User: The target is esterase YqiA from Helicobacter: MQYFYSHGFHSSRDSQAYKRLCCGLDIEPQQLVYDNGADFYTNLYSCKSQLQNCIESNMPFGFIGNSLGAFYLWQLTLFAPTLSIPTPHTLILFNPVLEPLVQLKKYINQPQINTTTHQSFTFSYDSWVSYAHSLRMPLAKQIQCIVCLSLDDELIDVQVSKAYWQHYARIVMIEGGHIITDFSPFKQTLAPFL

The starting design is an 86-residue minibinder: GRLIEIELDDGNGNVAIVSFVTTKDQKQLLKDIEKAVKDFRKEVKKLVKAGDKEKAAQALNEVVQQIAKLAIDNTPVKGKEDELKN

Where do they meet?

Model: The binder's second strand runs along target residues V129 to P138, pairing its backbone with R136. Its second helix and the following loop cover the target's Y41, Y45, F79 and neighbours. All structures and outcomes here are computed rather than measured, with binding predicted from how a model scores the interface.

User: What does a step with V15→I and T75→I do to the binder?

Model: It is inferior by the score, so the start remains the current lead. Position 15 stays peripheral, while loop residue I75 keeps target Y41 and adds H133. Binder E83 loses its salt bridge to K48, but the contacts offer no clear explanation.

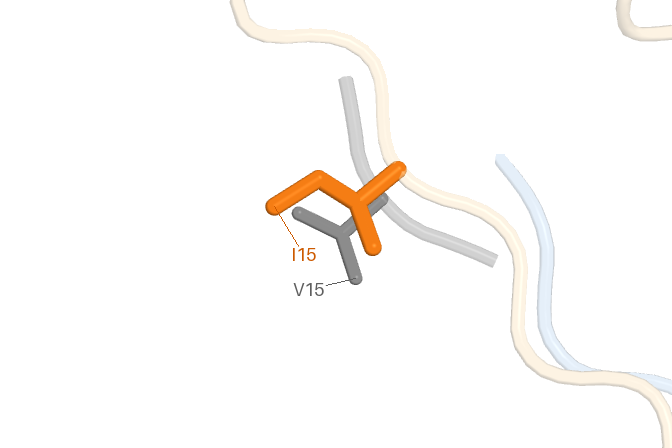
V15→I is shown with no target residue near enough to draw; close-ups use gray for old side chains, orange for new and blue for the target. Each close-up shows one of several predicted models, with close polar atoms joined by dashes; the text counts only contacts that most of the models share.

User: And I72→V?

Model: This mutation is predicted to be damaging and is dropped. From the second helix, I72 reaches target Y41, Y45 and F79. Valine, a carbon shorter, misses F79 and probably underfills this aromatic patch.

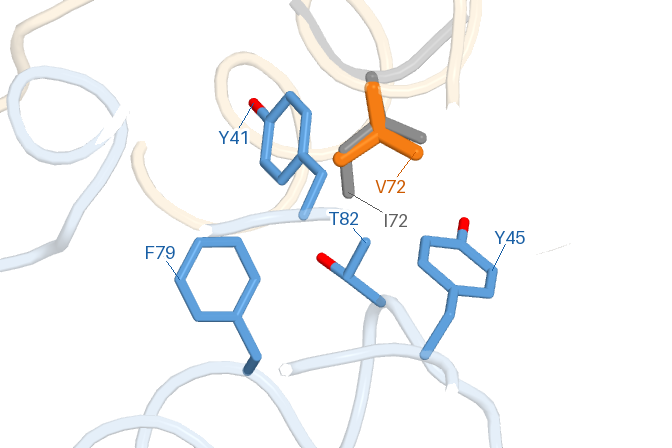
I72→V is shown with target Y41, Y45, F79 and T82.

User: What about G1→M with I17→E?

Model: The pair is superior by the score and becomes the current lead. M1 rests on target V129, where glycine had no lasting contact. E17 keeps the backbone bond and packing with target R136, placing an acid beside a base. Either could outweigh the contacts lost at binder A68, K80 and E83.

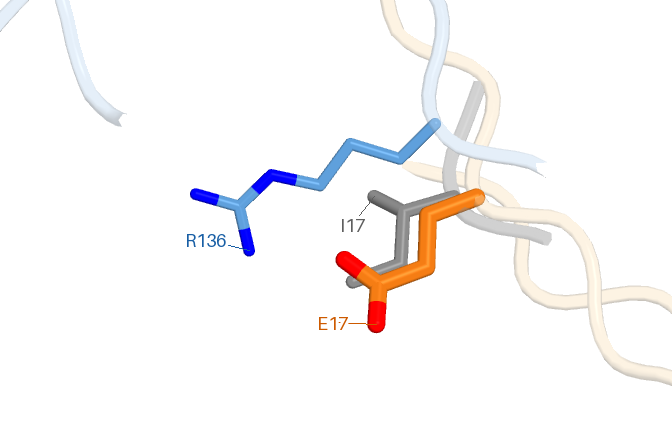
I17→E is shown beside target R136.

User: How does K80→W fare?

Model: It is predicted to bind more weakly, so K80 stays. In the current lead this loop lysine lies against target T42. Tryptophan finds no stable partner, perhaps because its rigid ring fits less easily.

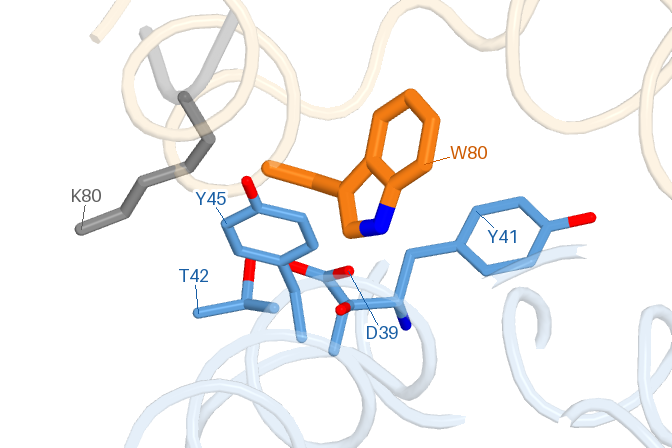
K80→W appears with target D39, Y41, T42 and Y45.

User: And A71→N?

Model: It is predicted to be advantageous and is carried forward. Alanine on the second helix only grazes target Y41 and H133, whereas asparagine settles against H133, plausibly through its longer reach. Binder K80 also regains Y45, and E83 its salt bridge.

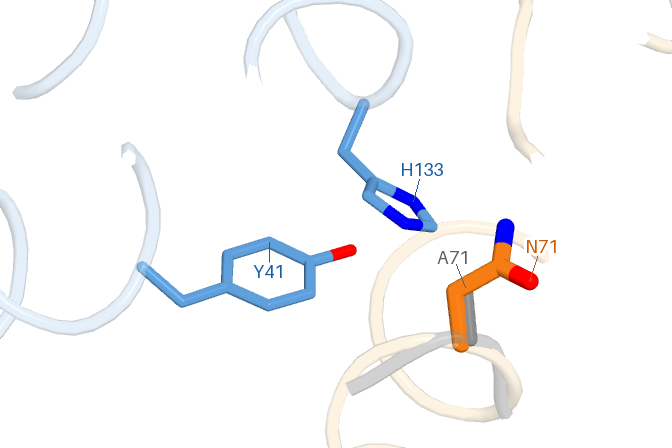
A71→N is drawn with target Y41 and H133.

User: What happens with A16→I, V18→S and F20→L?

Model: The variant is far inferior by the score and is discarded. The original strand residues meet target M137, L135 and H133, respectively. The variant cannot be placed reliably, so its contacts are unknown and no single mutation can be blamed.

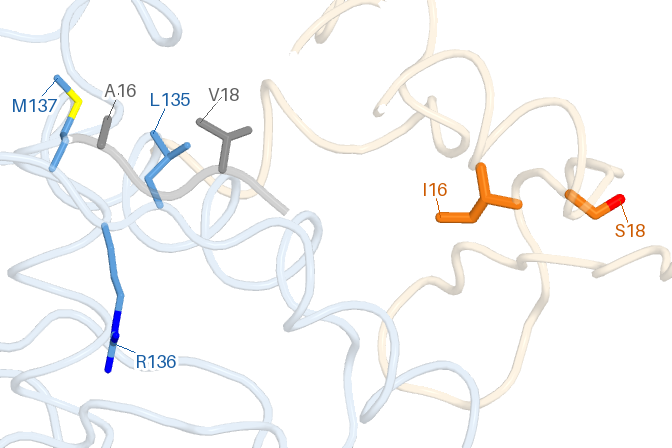
A16→I and V18→S are overlaid on the earlier pose, beside target L135, R136 and M137.

User: What about F20→H with K80→Q?

Model: Predicted binding is much weaker, and neither is kept. H20 loses phenylalanine's backbone bond to target A132 and most of its contact with H133, and binder S19 also loses its bond to A132. Q80 leaves target Y45. The phenyl ring may help seat the strand, though the two effects are not separated.

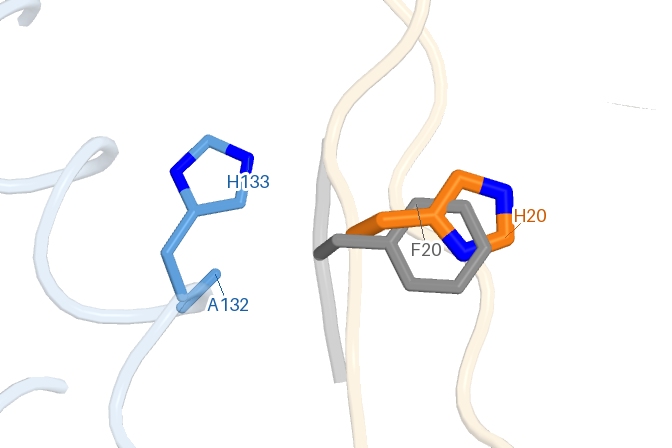
F20→H is shown with target A132 and H133.

User: And L3→S, E54→D and I72→V?

Model: Together they are predicted to be damaging, so the lead stands. Position 3 remains marginal. The shorter D54 gives up a salt bridge to target K141, and V72 again misses F79. Lost reach along the helix is a likely cause, since I72→V was also inferior alone.

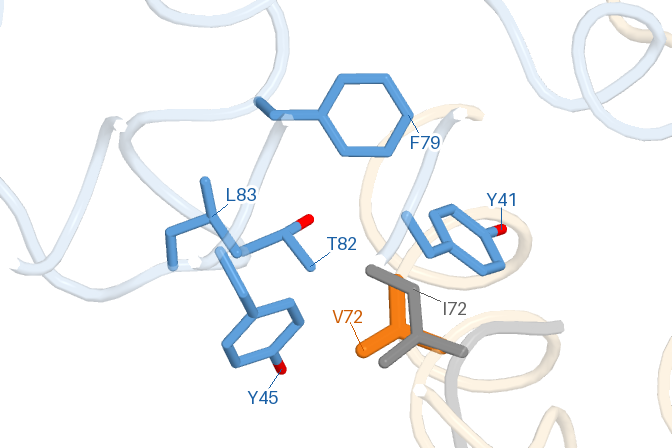
I72→V appears among target Y41, Y45, F79, T82 and L83.

User: How about V15→T, S19→T and N71→L?

Model: They are predicted to be tolerated, with no gain, and are not adopted. T15 stays peripheral, and T19 retains a hydroxyl and the bond to target A132's backbone. L71 slips off H133, while binder E17 loses its salt bridge to R136, suggesting neither contact is essential.

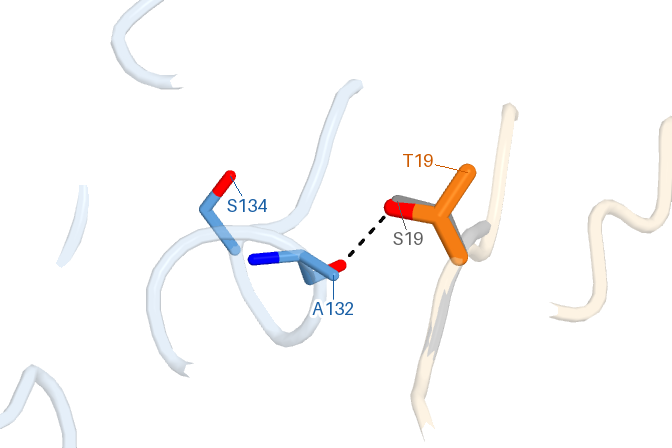
S19→T is drawn with target A132 and S134.

User: What does Q65→H do?

Model: The score is about level, so Q65 stays. Histidine at this helix position still touches target P81 and hydrogen bonds to T82. Glutamine's bonds to the L78 and T82 backbone disappear, apparently at little cost.

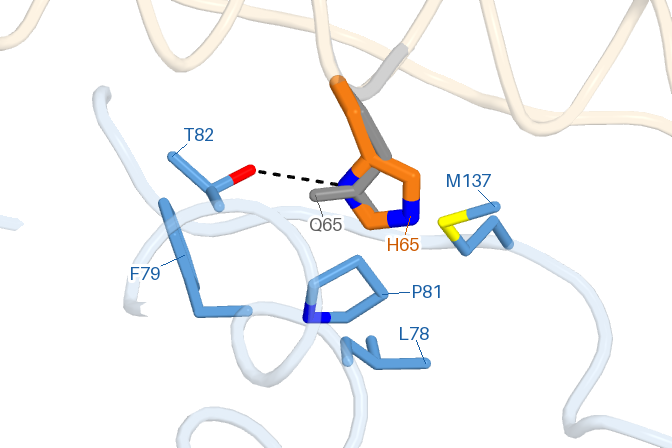
Q65→H is shown with target L78, F79, P81 and T82.

User: And L84→K?

Model: It is predicted to be neutral and is not retained. Neither side chain at this loop position makes lasting contact with the target, which fits the result.

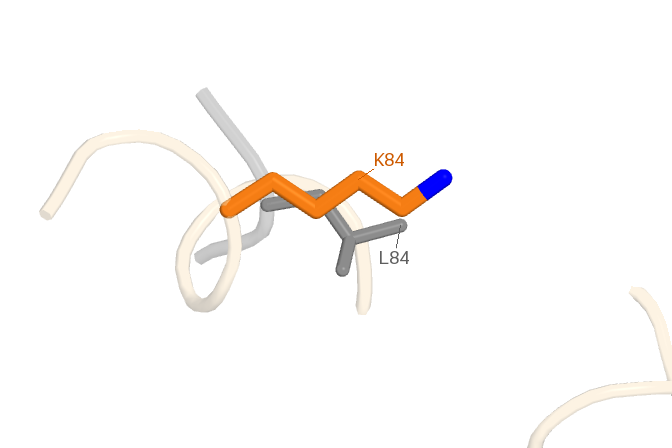
L84→K is shown with no target residue within drawing range.

User: What about N14→V, N61→T and E83→R?

Model: This step is inferior by the score and is set aside. Positions 14 and 61 still meet target P138 and M137. R83 loses the K48 salt bridge and most contact with Y45. Charge repulsion may contribute, since the bridge also vanished with Q65→H without a penalty.

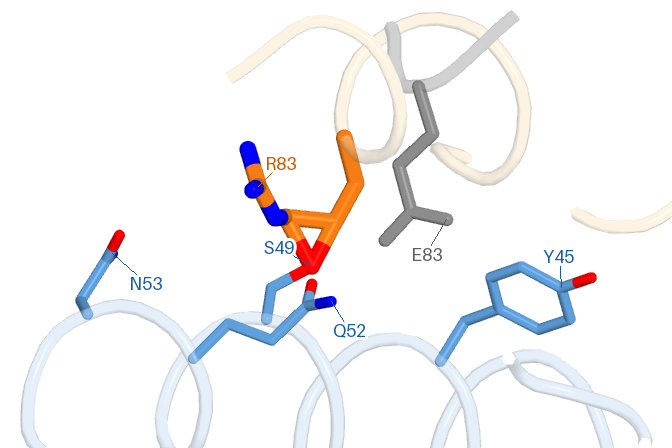
E83→R appears near target Y45, S49, Q52 and N53, with the old binder overlaid on the new pose.

User: And F20→I with N71→L?

Model: They are predicted to be severely damaging, leaving the lead unchanged. Both positions lose their packing against target H133, and binder residues 19 and 20 lose their hydrogen bonds to A132. Because N71→L was tolerated in another combination, suspicion falls on replacing the flat ring with branched isoleucine.

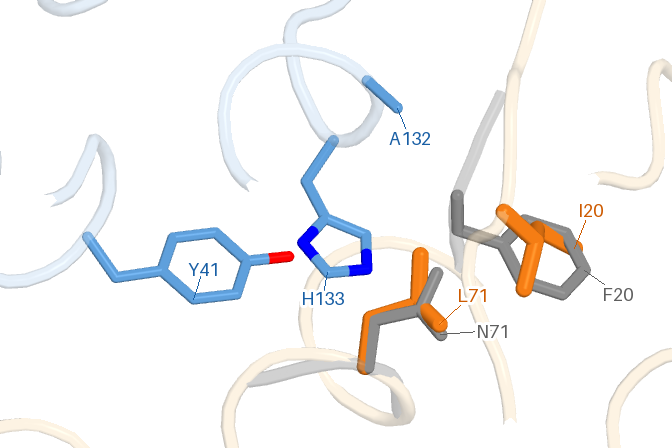
N71→L and F20→I are drawn with target Y41, A132 and H133.

User: How do A68→Q, I72→M and L84→K fare?

Model: This variant is predicted to bind more tightly and becomes the current lead. Q68 keeps alanine's contact with target F79 and adds packing and a hydrogen bond with T82. Flexible M72 still spans Y41, Y45 and F79, and K84 now reaches Y45. Elsewhere, binder K78 gains a backbone bond to T42, L60 replaces N61 against M137, and V18 leaves L135. Fuller coverage of the aromatic patch may explain the gain, but no mutation can take sole credit.

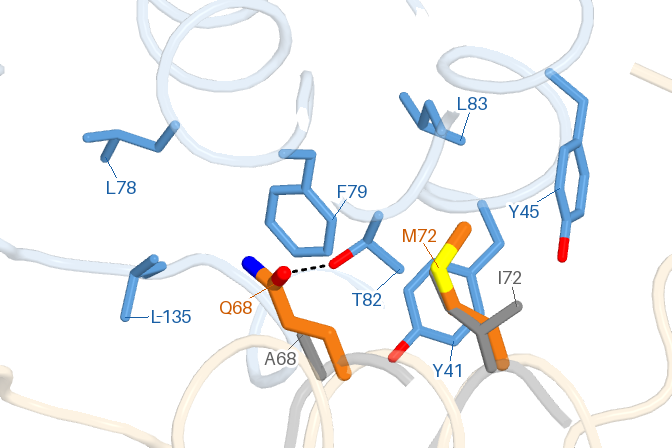
I72→M and A68→Q appear with target Y41, Y45, F79 and T82.

User: What about Q65→E?

Model: It is predicted to be tolerated but no better, so it is left out. Both side chains lie against target P81, which seems indifferent to the added charge, although binder K78 loses its bond to T42.

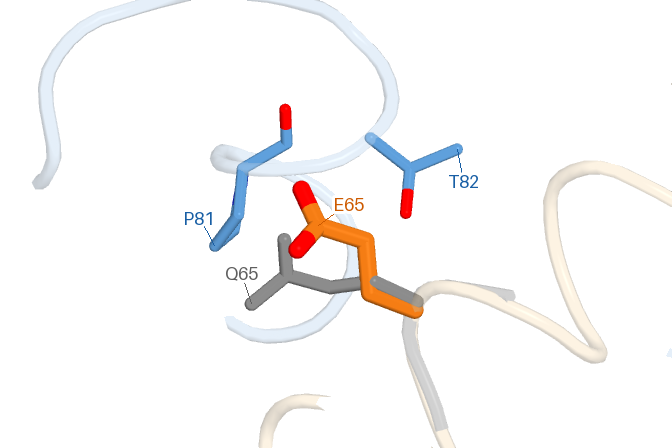
Q65→E is shown beside target P81 and T82.

User: And M1→Y with S19→F?

Model: The pair is far inferior by the score and is dropped. Y1 keeps target V129 and adds Y125 and a hydrogen bond to D126. F19, however, loses serine's bond to A132, and binder F20 comes off H133. A bulky ring at 19 probably unseats the strand.

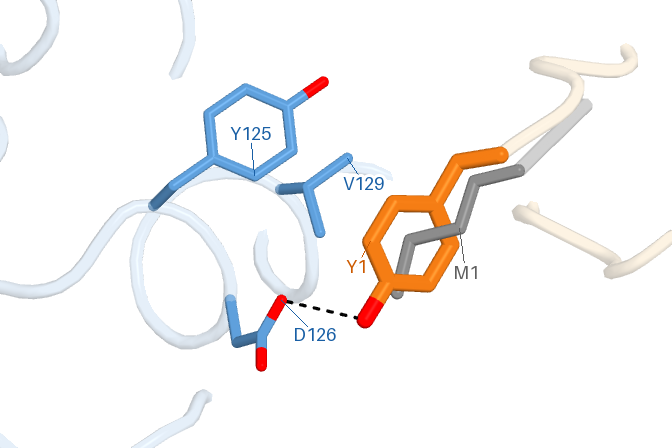
M1→Y is drawn with target Y125, D126 and V129.

User: What does A16→H do?

Model: Much weaker binding is predicted, so alanine stays. Histidine keeps target M137 and bonds to R136's backbone, but binder E17 loses its own backbone pairing and packing there. The larger side chain seems to gain its bond by disrupting the strand pairing.

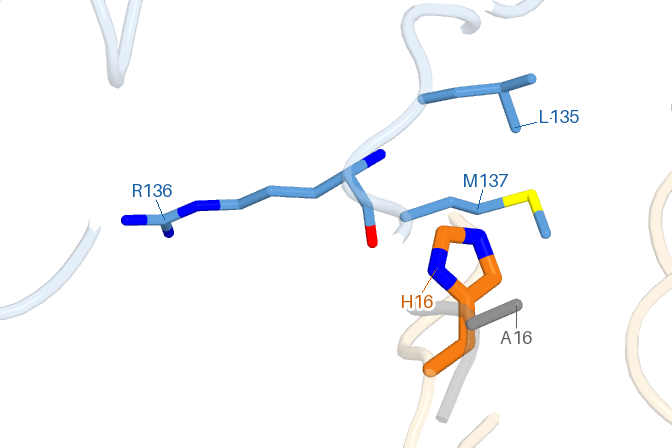
A16→H appears with target L135, R136 and M137.

User: How about V15→T, E17→I and N61→Q?

Model: They are predicted to be damaging and are not kept. Positions 15 and 61 remain marginal. I17 holds the backbone bond to target R136 but stops packing against it, and binder K78 loses T42. This hints that glutamate suits the arginine better, though no step isolates it.

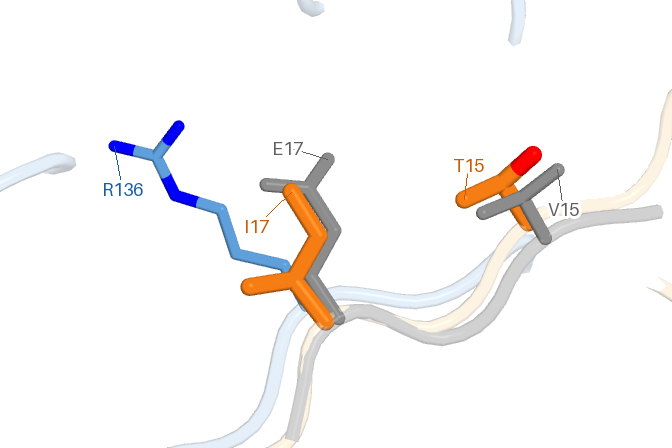
E17→I and V15→T are shown beside target R136.

User: Which design is best overall?

Model: The lead carrying G1→M, I17→E, A68→Q, A71→N, I72→M and L84→K, which is far superior to the start by the score: MRLIEIELDDGNGNVAEVSFVTTKDQKQLLKDIEKAVKDFRKEVKKLVKAGDKEKAAQALNEVVQQIQKLNMDNTPVKGKEDEKKN

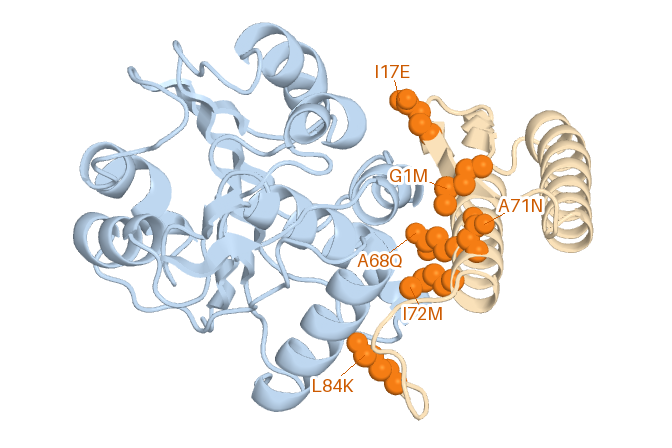
The whole complex shows the target in pale blue and the binder in pale orange, with side chains changed from the start as orange spheres.

User: What does this target want from a binder?

Model: The predictions favor a strand fitted closely along target A132 to M137, with small alanine at binder position 16, a small hydroxyl side chain at 19 and phenylalanine at 20. Every large decline involves one of these, although only A16→H is tested alone. Glutamate at 17, facing target R136, and methionine at 1, on V129, are favored as a pair.

They also favor a long hydrophobic side chain at binder position 72, spanning target Y41, Y45 and F79. Nearby, asparagine at 71 suits H133, while glutamine at 68 and lysine at 84 are supported in combination with M72. Position 65 is more forgiving, accepting histidine or glutamate.

The predictions argue against bulk at binder positions 16 or 19, replacing F20, shortening 72, tryptophan at 80 and probably positive charge at 83. New contacts do not appear to compensate for breaking the strand's hydrogen bonds to the target.